Replacements in a nanobody against an ANTAR domain-containing protein

The target is an ANTAR domain-containing protein from Mycobacteriaceae: MGGQVLRVSLSPTVTSLTESALADEILLLASISRLQALAGQHAIIAALMGRLGRDPAATLSFLERDLGLPSPQSVTEVRAEVFANRYYSDSA

The starting binder is a nanobody, numbered sequentially along its chain: QLQLVESGGGLVQAGGSMRLSCAASRNIANYFVGWHRQAPGKQRELVAKIVLAVTFYADSVKGRFTISRDNTKNTVYLQMNSLKVEDTAVYYCAASMSPNSYDYWGQGTQVTVSS

Predicted structure:
């Protein structure tokens, strides 16, 4: 039983579009991972400052404004928005 | 303290393109940065926002506008293509460490799209 050999060539345009879409997805996942890591740092430092008796509102302001660390809640909101945009984009 | 300065606005023909810039006085790599706009008699609305490489767009601008950043210049951009008369507004740059609450605002730049 001989099989047919099928050859599939992707055009440069199709290949470039696919690679760009994959790169965008990788960058999105990397950015979410980085935000989660920053939020982990926020949570650790907030816990330490709380054990030292520091004011919670001042601690939050310091972590966000001075150290640039998003809260875990902020990152949860970003993940929810990413999810919603993916479903919304599929609908359009 | 963070200061934001918008530039790049002006008059453009419908169908044309324009790029807005938002220069920050310090590093904003981990900030949520959003472009908002307010047309006369209308509520201010979010147009686009970015944090790291994560971007979000209002439905009215998807496919036409692109938000991006250059962290070496502490600058966020809004590339606006296929402009329509209804895109006429004052465009504001805003920033915070929170995704939906903006602590710092620029003074705005006027974009006028003529037919």
């Amino acid at each position: 039983m001989g099989g047919q050999v099928l050859r599939v060539s992707l055009s440069p345009t199709v290949t470039s579009l696919t690679e760009s879409a994959l790169a965008d997805e990788i960058l999105l996942l990397a950015s979410i991972s980085r935000l989660q890591a920053l939020a982990g740092q926020h949570a650790i430092i907030a816990a330490l400052m709380g054990r030292l008796g520091r004011d919670p509102a001042a601690t939050l302001s310091f972590l966000e404004r001075d150290l640039g660390l998003p809260s875990p809640q902020s990152v949860t909101e970003v993940r929810a928005e990413v999810f919603a945009n993916r479903y919304y984009s599929d609908s359009a | 303290q963070l200061q934001l300065v918008e530039s790049g606005g002006g008059l453009v023909q419908a169908g044309g393109s324009m790029r807005l810039s938002c220069a920050a006085s310090r590093n904003i790599a981990n900030y949520f940065v959003g472009w908002h706009r307010q047309a006369p008699g209308k509520q201010r609305e979010l147009v686009a926002k970015i944090v790291l490489a994560v971007t979000f767009y209002a439905d009215s601008v998807k496919g036409r506008f692109t938000i991006s950043r250059d962290n070496t210049k502490n600058t966020v951009y809004l590339q606006m293509n296929s402009l329509k008369v209804e895109d006429t507004a004052v465009y504001y740059c805003a920033a915070s460490m929170s995704p939906n609450s903006y602590d710092y605002w620029g003074q705005g730049t006027q974009v006028t799209v003529s037919s």

Every structure and every shift in binding described here is computed, and none has been checked by measurement.

Mutant 1. Asp103, in the binder's CDR3 loop, forms a salt bridge with target Arg65. Does Asp103Ser help or harm binding? Prediction: neither, really, so the starting design remains the parent sequence. Serine makes no lasting contact with the target. The bridge seems to add little, perhaps because its attraction barely repays the cost of drawing two charges out of water.

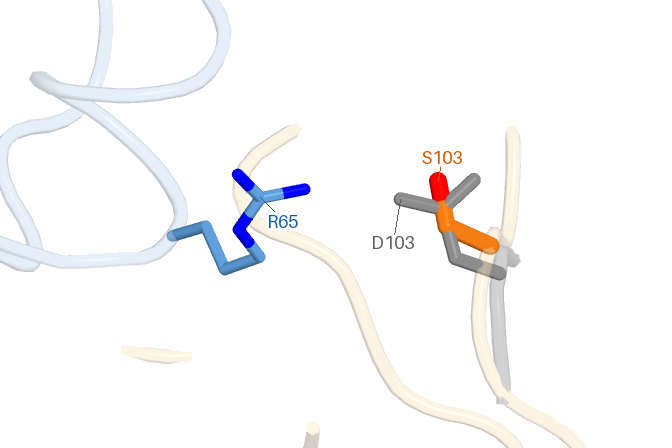
Asp103Ser beside target Arg65, with the old side chain gray, the new one orange and the target's residues blue. In every panel, a dashed line is a polar contact in that particular model; a bond that most other predictions lack is treated as absent in the text.

Mutant 2. Ser98 in CDR3 only grazes target Ser74. Is Ser98Arg enhancing, neutral or detrimental for affinity? Prediction: enhancing, and this mutant becomes the parent sequence. Arginine lies against target Glu64 and forms a salt bridge with it. The gain probably comes from a long, positive side chain reaching an acidic partner that serine cannot.

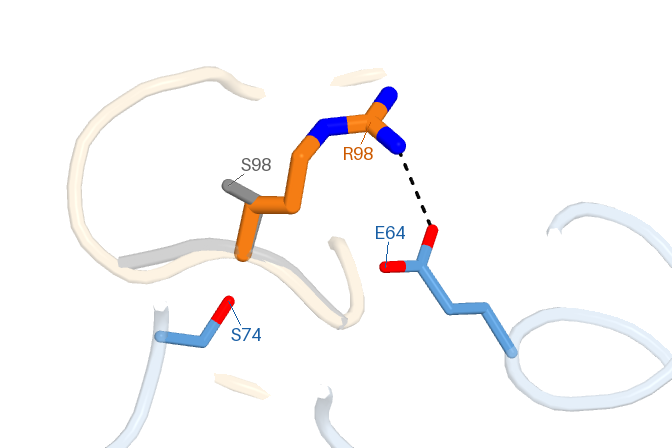
Ser98Arg with target Glu64 and Ser74.

Mutant 3. Phe56 in CDR2 rests on target Glu81 and Val82, while binder Arg98 pairs with target Glu64. What verdict would you give Phe56Tyr/Arg98Ser? Prediction: strongly unfavourable; binding falls sharply, and the parent sequence stays. The mutant cannot be placed reliably on the target, so its contacts are unknown. Giving up the arginine probably costs something, and tyrosine's hydroxyl may add a penalty, but this pair does not separate the two.

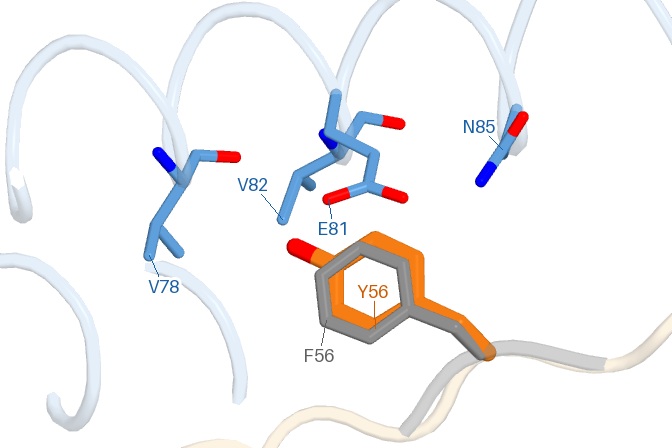
Phe56Tyr laid onto the parent's pose, with target Val78, Glu81, Val82 and Asn85.

Mutant 4. Pro99 in CDR3 sits against Ser74, Glu77 and Val78 on a target helix. Does Pro99Val help or harm? Prediction: it harms binding, so proline stays. No dependable bound structure emerges. Valine is also small and nonpolar, which suggests that proline's ring matters, through its shape or its restraint on the loop.

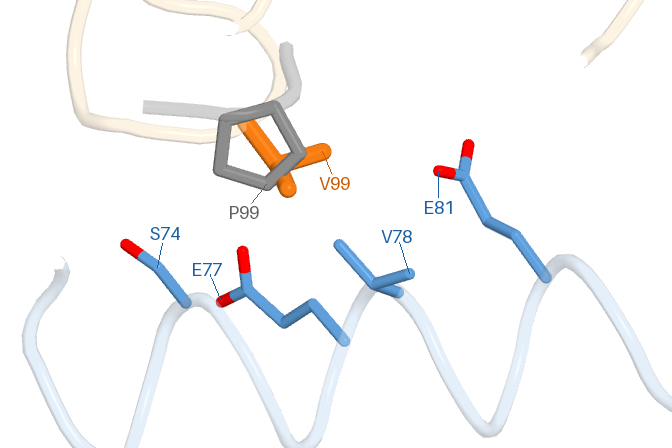
Pro99Val with target Ser74, Glu77, Val78 and Glu81.

Mutant 5. Lys49 in CDR2 makes a salt bridge with target Glu81. How would you classify the effect of Lys49Ile on affinity? Prediction: severely detrimental, and lysine is retained. The mutant's position on the target is uncertain. Isoleucine is shorter and uncharged, and may leave the target's carboxylate at the interface without a compensating charge.

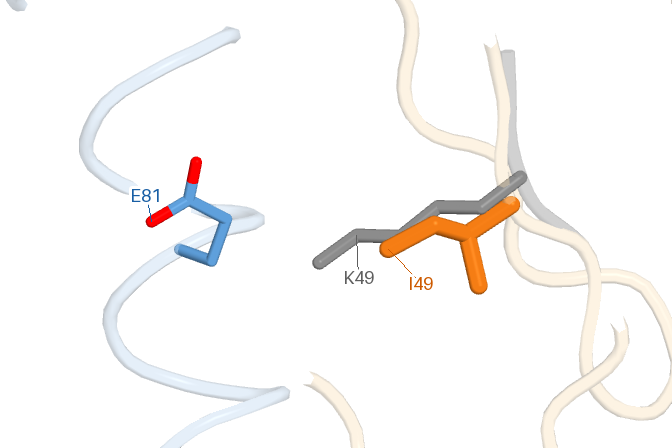
Lys49Ile beside target Glu81.

Mutant 6. Return to binder Pro99, lying on target Ser74, Glu77 and Val78. What is your verdict on Pro99Gly? Prediction: unfavourable; binding goes down, and the parent sequence stands. There is no trustworthy complex to inspect. Glycine removes the ring's contact surface and frees the backbone, either of which could account for the loss.

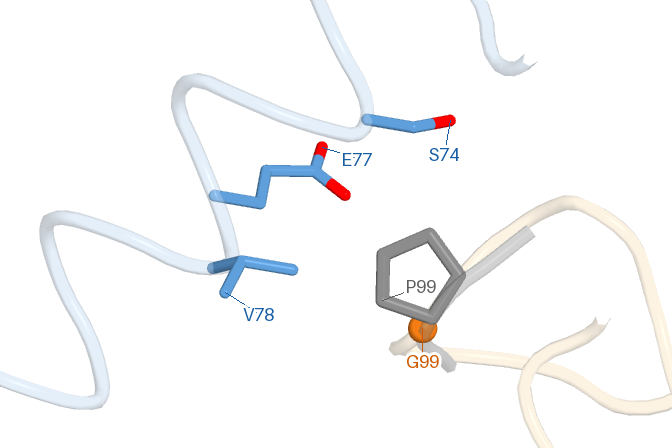
Pro99Gly with target Ser74, Glu77 and Val78.

Mutant 7. Binder Lys49 pairs with target Glu81, and Met97 in CDR3 nestles against target Glu64 and the loop residues Gly68, Leu69 and Pro70. Does Lys49Asn/Met97Ile help or harm? Prediction: it harms binding, and neither replacement is kept. The new contacts are unresolved. Asparagine lacks lysine's charge, and branched isoleucine may fit the target loop poorly, but either or both could be responsible.

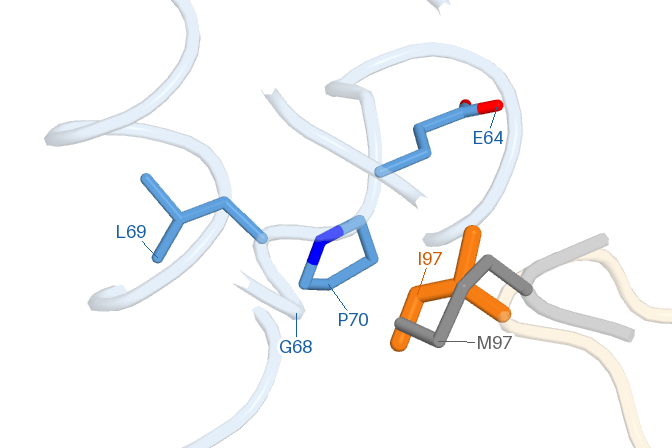
Met97Ile with target Glu64, Gly68, Leu69 and Pro70.

Mutant 8. Now take binder Met97 alone, against target Glu64, Gly68, Leu69 and Pro70. Is Met97Leu enhancing, neutral or detrimental? Prediction: detrimental, so methionine remains. No convincing bound arrangement is found. Since leucine is similarly hydrophobic and similar in size, the site seems to prefer methionine's reach and flexible, unbranched shape.

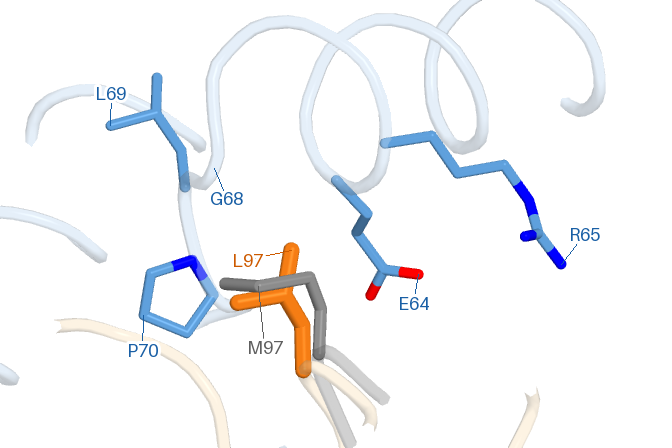
Met97Leu with target Glu64, Arg65, Gly68, Leu69 and Pro70.

Mutant 9. In the parent sequence, Asn30 of CDR1 brushes target Leu38 and Gly68. What verdict does Asn30Tyr deserve? Prediction: unfavourable; binding drops, and asparagine is kept. Where the tyrosine would sit is unclear. A light contact need not mean spare room, and the aromatic ring may crowd the target or disturb the binder's own loop.

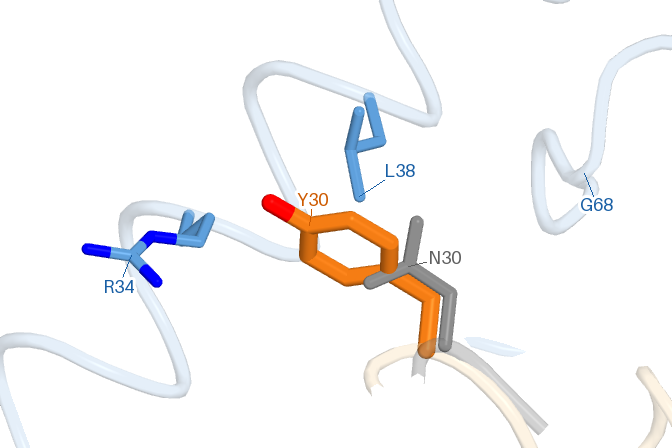
Asn30Tyr with target Arg34, Leu38 and Gly68.

Mutant 10. Tyr104 in CDR3 makes only glancing contact with target Arg65. Does Tyr104Arg help or harm? Prediction: neither to speak of, and the parent sequence is unchanged. The new arginine brings its positive charge close to that of Arg65. Two flexible side chains with access to water may be able to soften the repulsion.

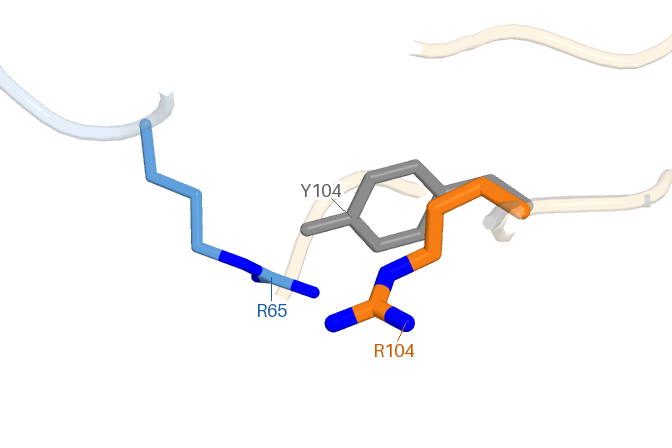
Tyr104Arg beside target Arg65.

Mutant 11. The ring of binder Phe56 covers target Glu81 and Val82. Would you class Phe56Lys as enhancing, neutral or detrimental? Prediction: detrimental, so phenylalanine stays. The modelled complex is too uncertain to show any pairing of lysine with the glutamate. A broad nonpolar face apparently serves this stretch of helix better than another positive charge.

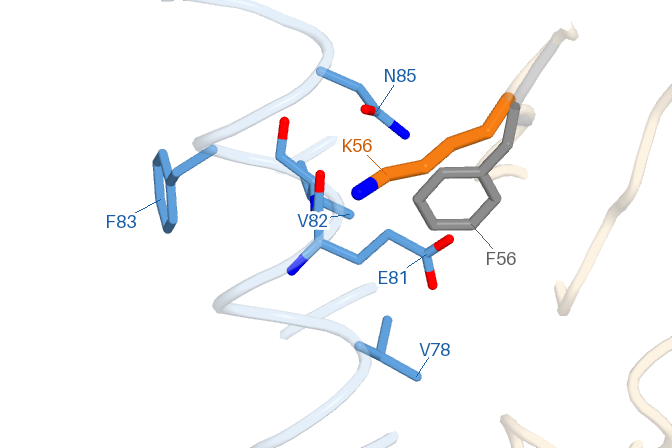
Phe56Lys laid onto the parent's pose, with target Val78, Glu81, Val82, Phe83 and Asn85.

Mutant 12. Binder Pro99 touches an acidic target residue, Glu77, along with Ser74 and Val78. How would you judge Pro99Arg? Prediction: unfavourable; binding weakens, and proline is again retained. No reliable binding geometry appears. With valine, glycine and arginine all falling short, the likeliest common cause is the loss of proline's compact, rigid ring.

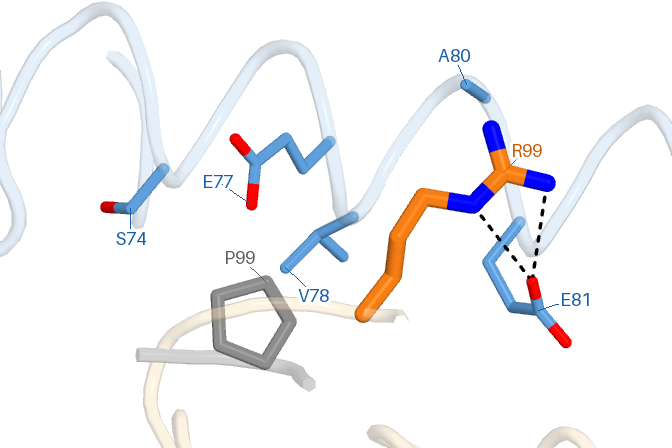
Pro99Arg with target Ser74, Glu77, Val78, Ala80 and Glu81.

Mutant 13. Val54 in CDR2 leans on Leu28 in a target helix. Does Val54Asp help or harm? Prediction: it harms binding greatly and is not carried forward. The mutant has no well-defined placement. Aspartate would probably have to shed water beside a hydrocarbon side chain that offers its charge nothing in return.

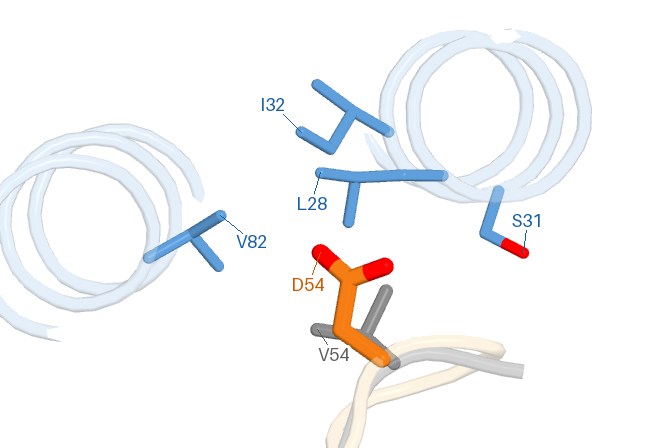
Val54Asp laid onto the parent's pose, with target Leu28, Ser31, Ile32 and Val82.

Mutant 14. Binder Val54 touches target Leu28, whereas Ser96 in CDR3 has no persistent target contact. Is Val54Ile/Ser96Gly enhancing, neutral or detrimental? Prediction: strongly enhancing, and both replacements enter the parent sequence. Ile54 keeps the contact with Leu28 and also reaches target Ser31, while Gly96 still has no regular partner. Isoleucine's extra carbon may improve the fit, and glycine may let CDR3 settle differently. Neither is tested alone, so the credit belongs to the pair.

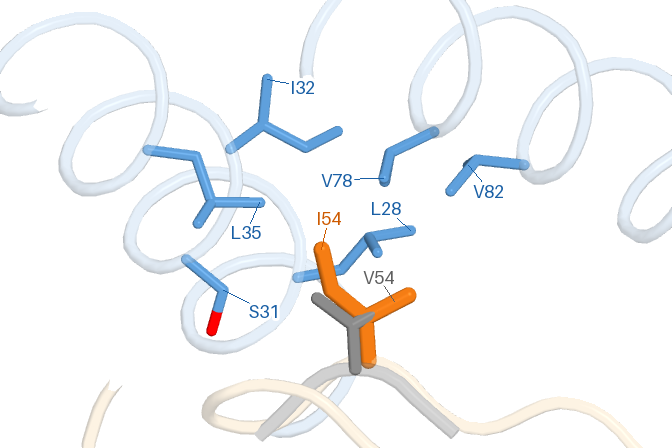
Val54Ile with target Leu28, Ser31, Ile32, Leu35, Val78 and Val82.

Mutant 15. Tyr31 in CDR1 only skims target Arg65 in the current parent sequence. What verdict would you give Tyr31Asp? Prediction: favourable; binding goes up, and this mutant becomes the parent sequence. Aspartate holds no consistent contact with the target, so the contacts do not explain the gain. A longer-range attraction to Arg65 is one possibility.

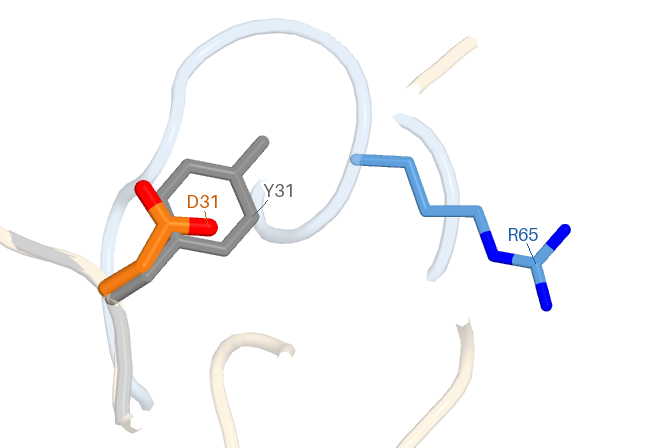
Tyr31Asp beside target Arg65.

Mutant 16. Binder Arg98 still lies along target Glu64 and pairs with its charge. Does Arg98Ser, on its own, help or harm? Prediction: it harms binding, so arginine stays. Serine loses the bridge and manages only a faint touch on target Ser74. This mirrors mutant 2 and suggests that the pairing remains useful after the replacements made since.

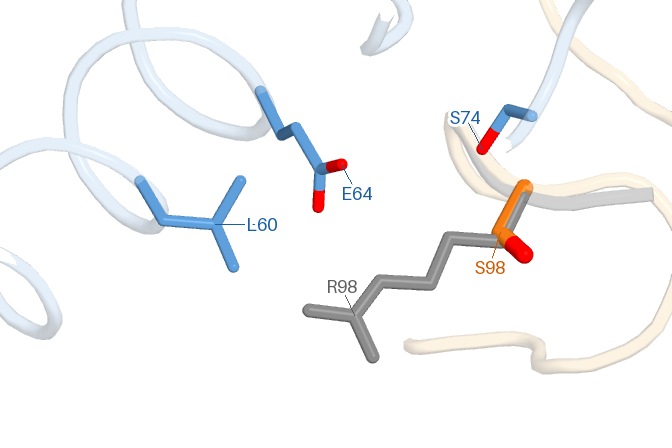
Arg98Ser with target Leu60, Glu64 and Ser74.

Mutant 17. Phe32 in CDR1 rests on target Val78, and binder Ile54 on target Leu28 and Ser31. How would you classify Phe32Trp/Ile54Phe? Prediction: severely detrimental, and the parent sequence holds. Trp32 adds target Glu81 to its contacts, and Phe54 adds target Ile32, Leu35, Val78 and Val82, but the binder shifts. Its Asn30, Val51 and Leu52 lose their contacts with target Leu38, Leu35 and Ser31, respectively. Asn30 instead hydrogen-bonds to the backbone of target Glu64, and binder Arg26 presses against the like-charged target Arg65. One or both larger rings probably lever the binder out of place, so richer local contact comes with a poorer overall fit.

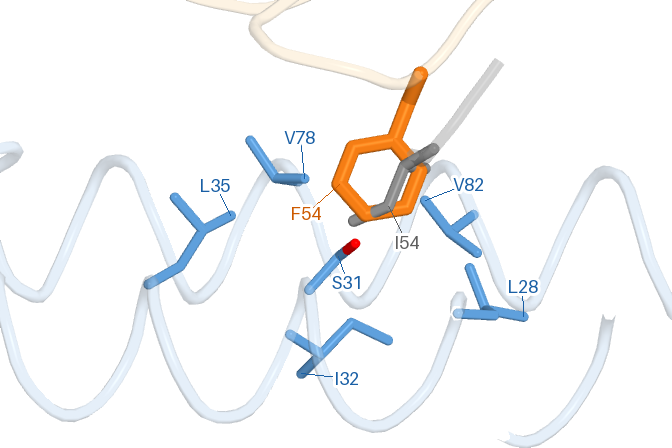
Ile54Phe with target Leu28, Ser31, Ile32, Leu35, Val78 and Val82.

The best design overall is mutant 15, which carries Tyr31Asp/Val54Ile/Ser96Gly/Ser98Arg, has a confidently modelled interface and is predicted to bind far better than the start: QLQLVESGGGLVQAGGSMRLSCAASRNIANDFVGWHRQAPGKQRELVAKIVLAITFYADSVKGRFTISRDNTKNTVYLQMNSLKVEDTAVYYCAAGMRPNSYDYWGQGTQVTVSS

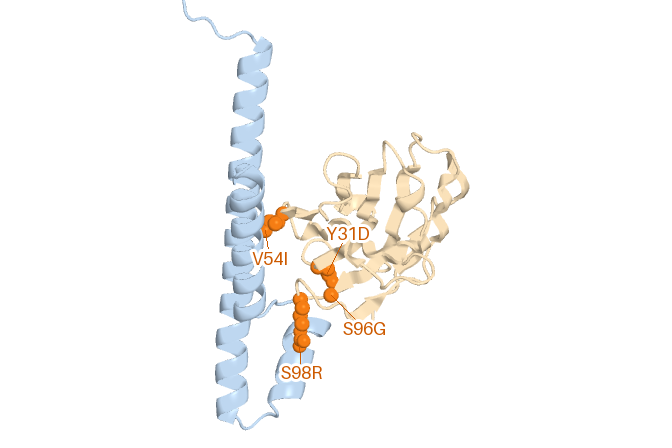
The whole final complex, with the target pale blue, the binder pale orange and the side chains that differ from the start as orange spheres.

What, then, does this target want from a binder? The predictions favour a nonpolar CDR2 against its helices. Binder Val51, Leu52, Ala53 and Ile54 cover target Leu27, Leu28, Ser31, Arg34 and Leu35, while binder Phe56 lies on target Glu81, Val82 and Asn85, and Phe32 of CDR1 meets target Val78. Position 54 does best with a medium-sized aliphatic side chain, isoleucine, tested alongside glycine at 96. In CDR3, the preference is for flexible methionine at 97 and rigid proline at 99.

They also favour positive side chains at binder positions 49 and 98, facing target Glu81 and Glu64, with binder Asn100 adding a hydrogen bond to Glu81. Aspartate is preferred to tyrosine at binder position 31 for reasons the contacts leave open, and positions 103 and 104, near target Arg65, tolerate the replacements tried.

The changes to avoid, by these predictions, are removing the positive charge at binder position 49 or 98, putting aspartate at 54 or lysine at 56, replacing Met97 or Pro99, placing tyrosine at 30, and enlarging 32 and 54 together.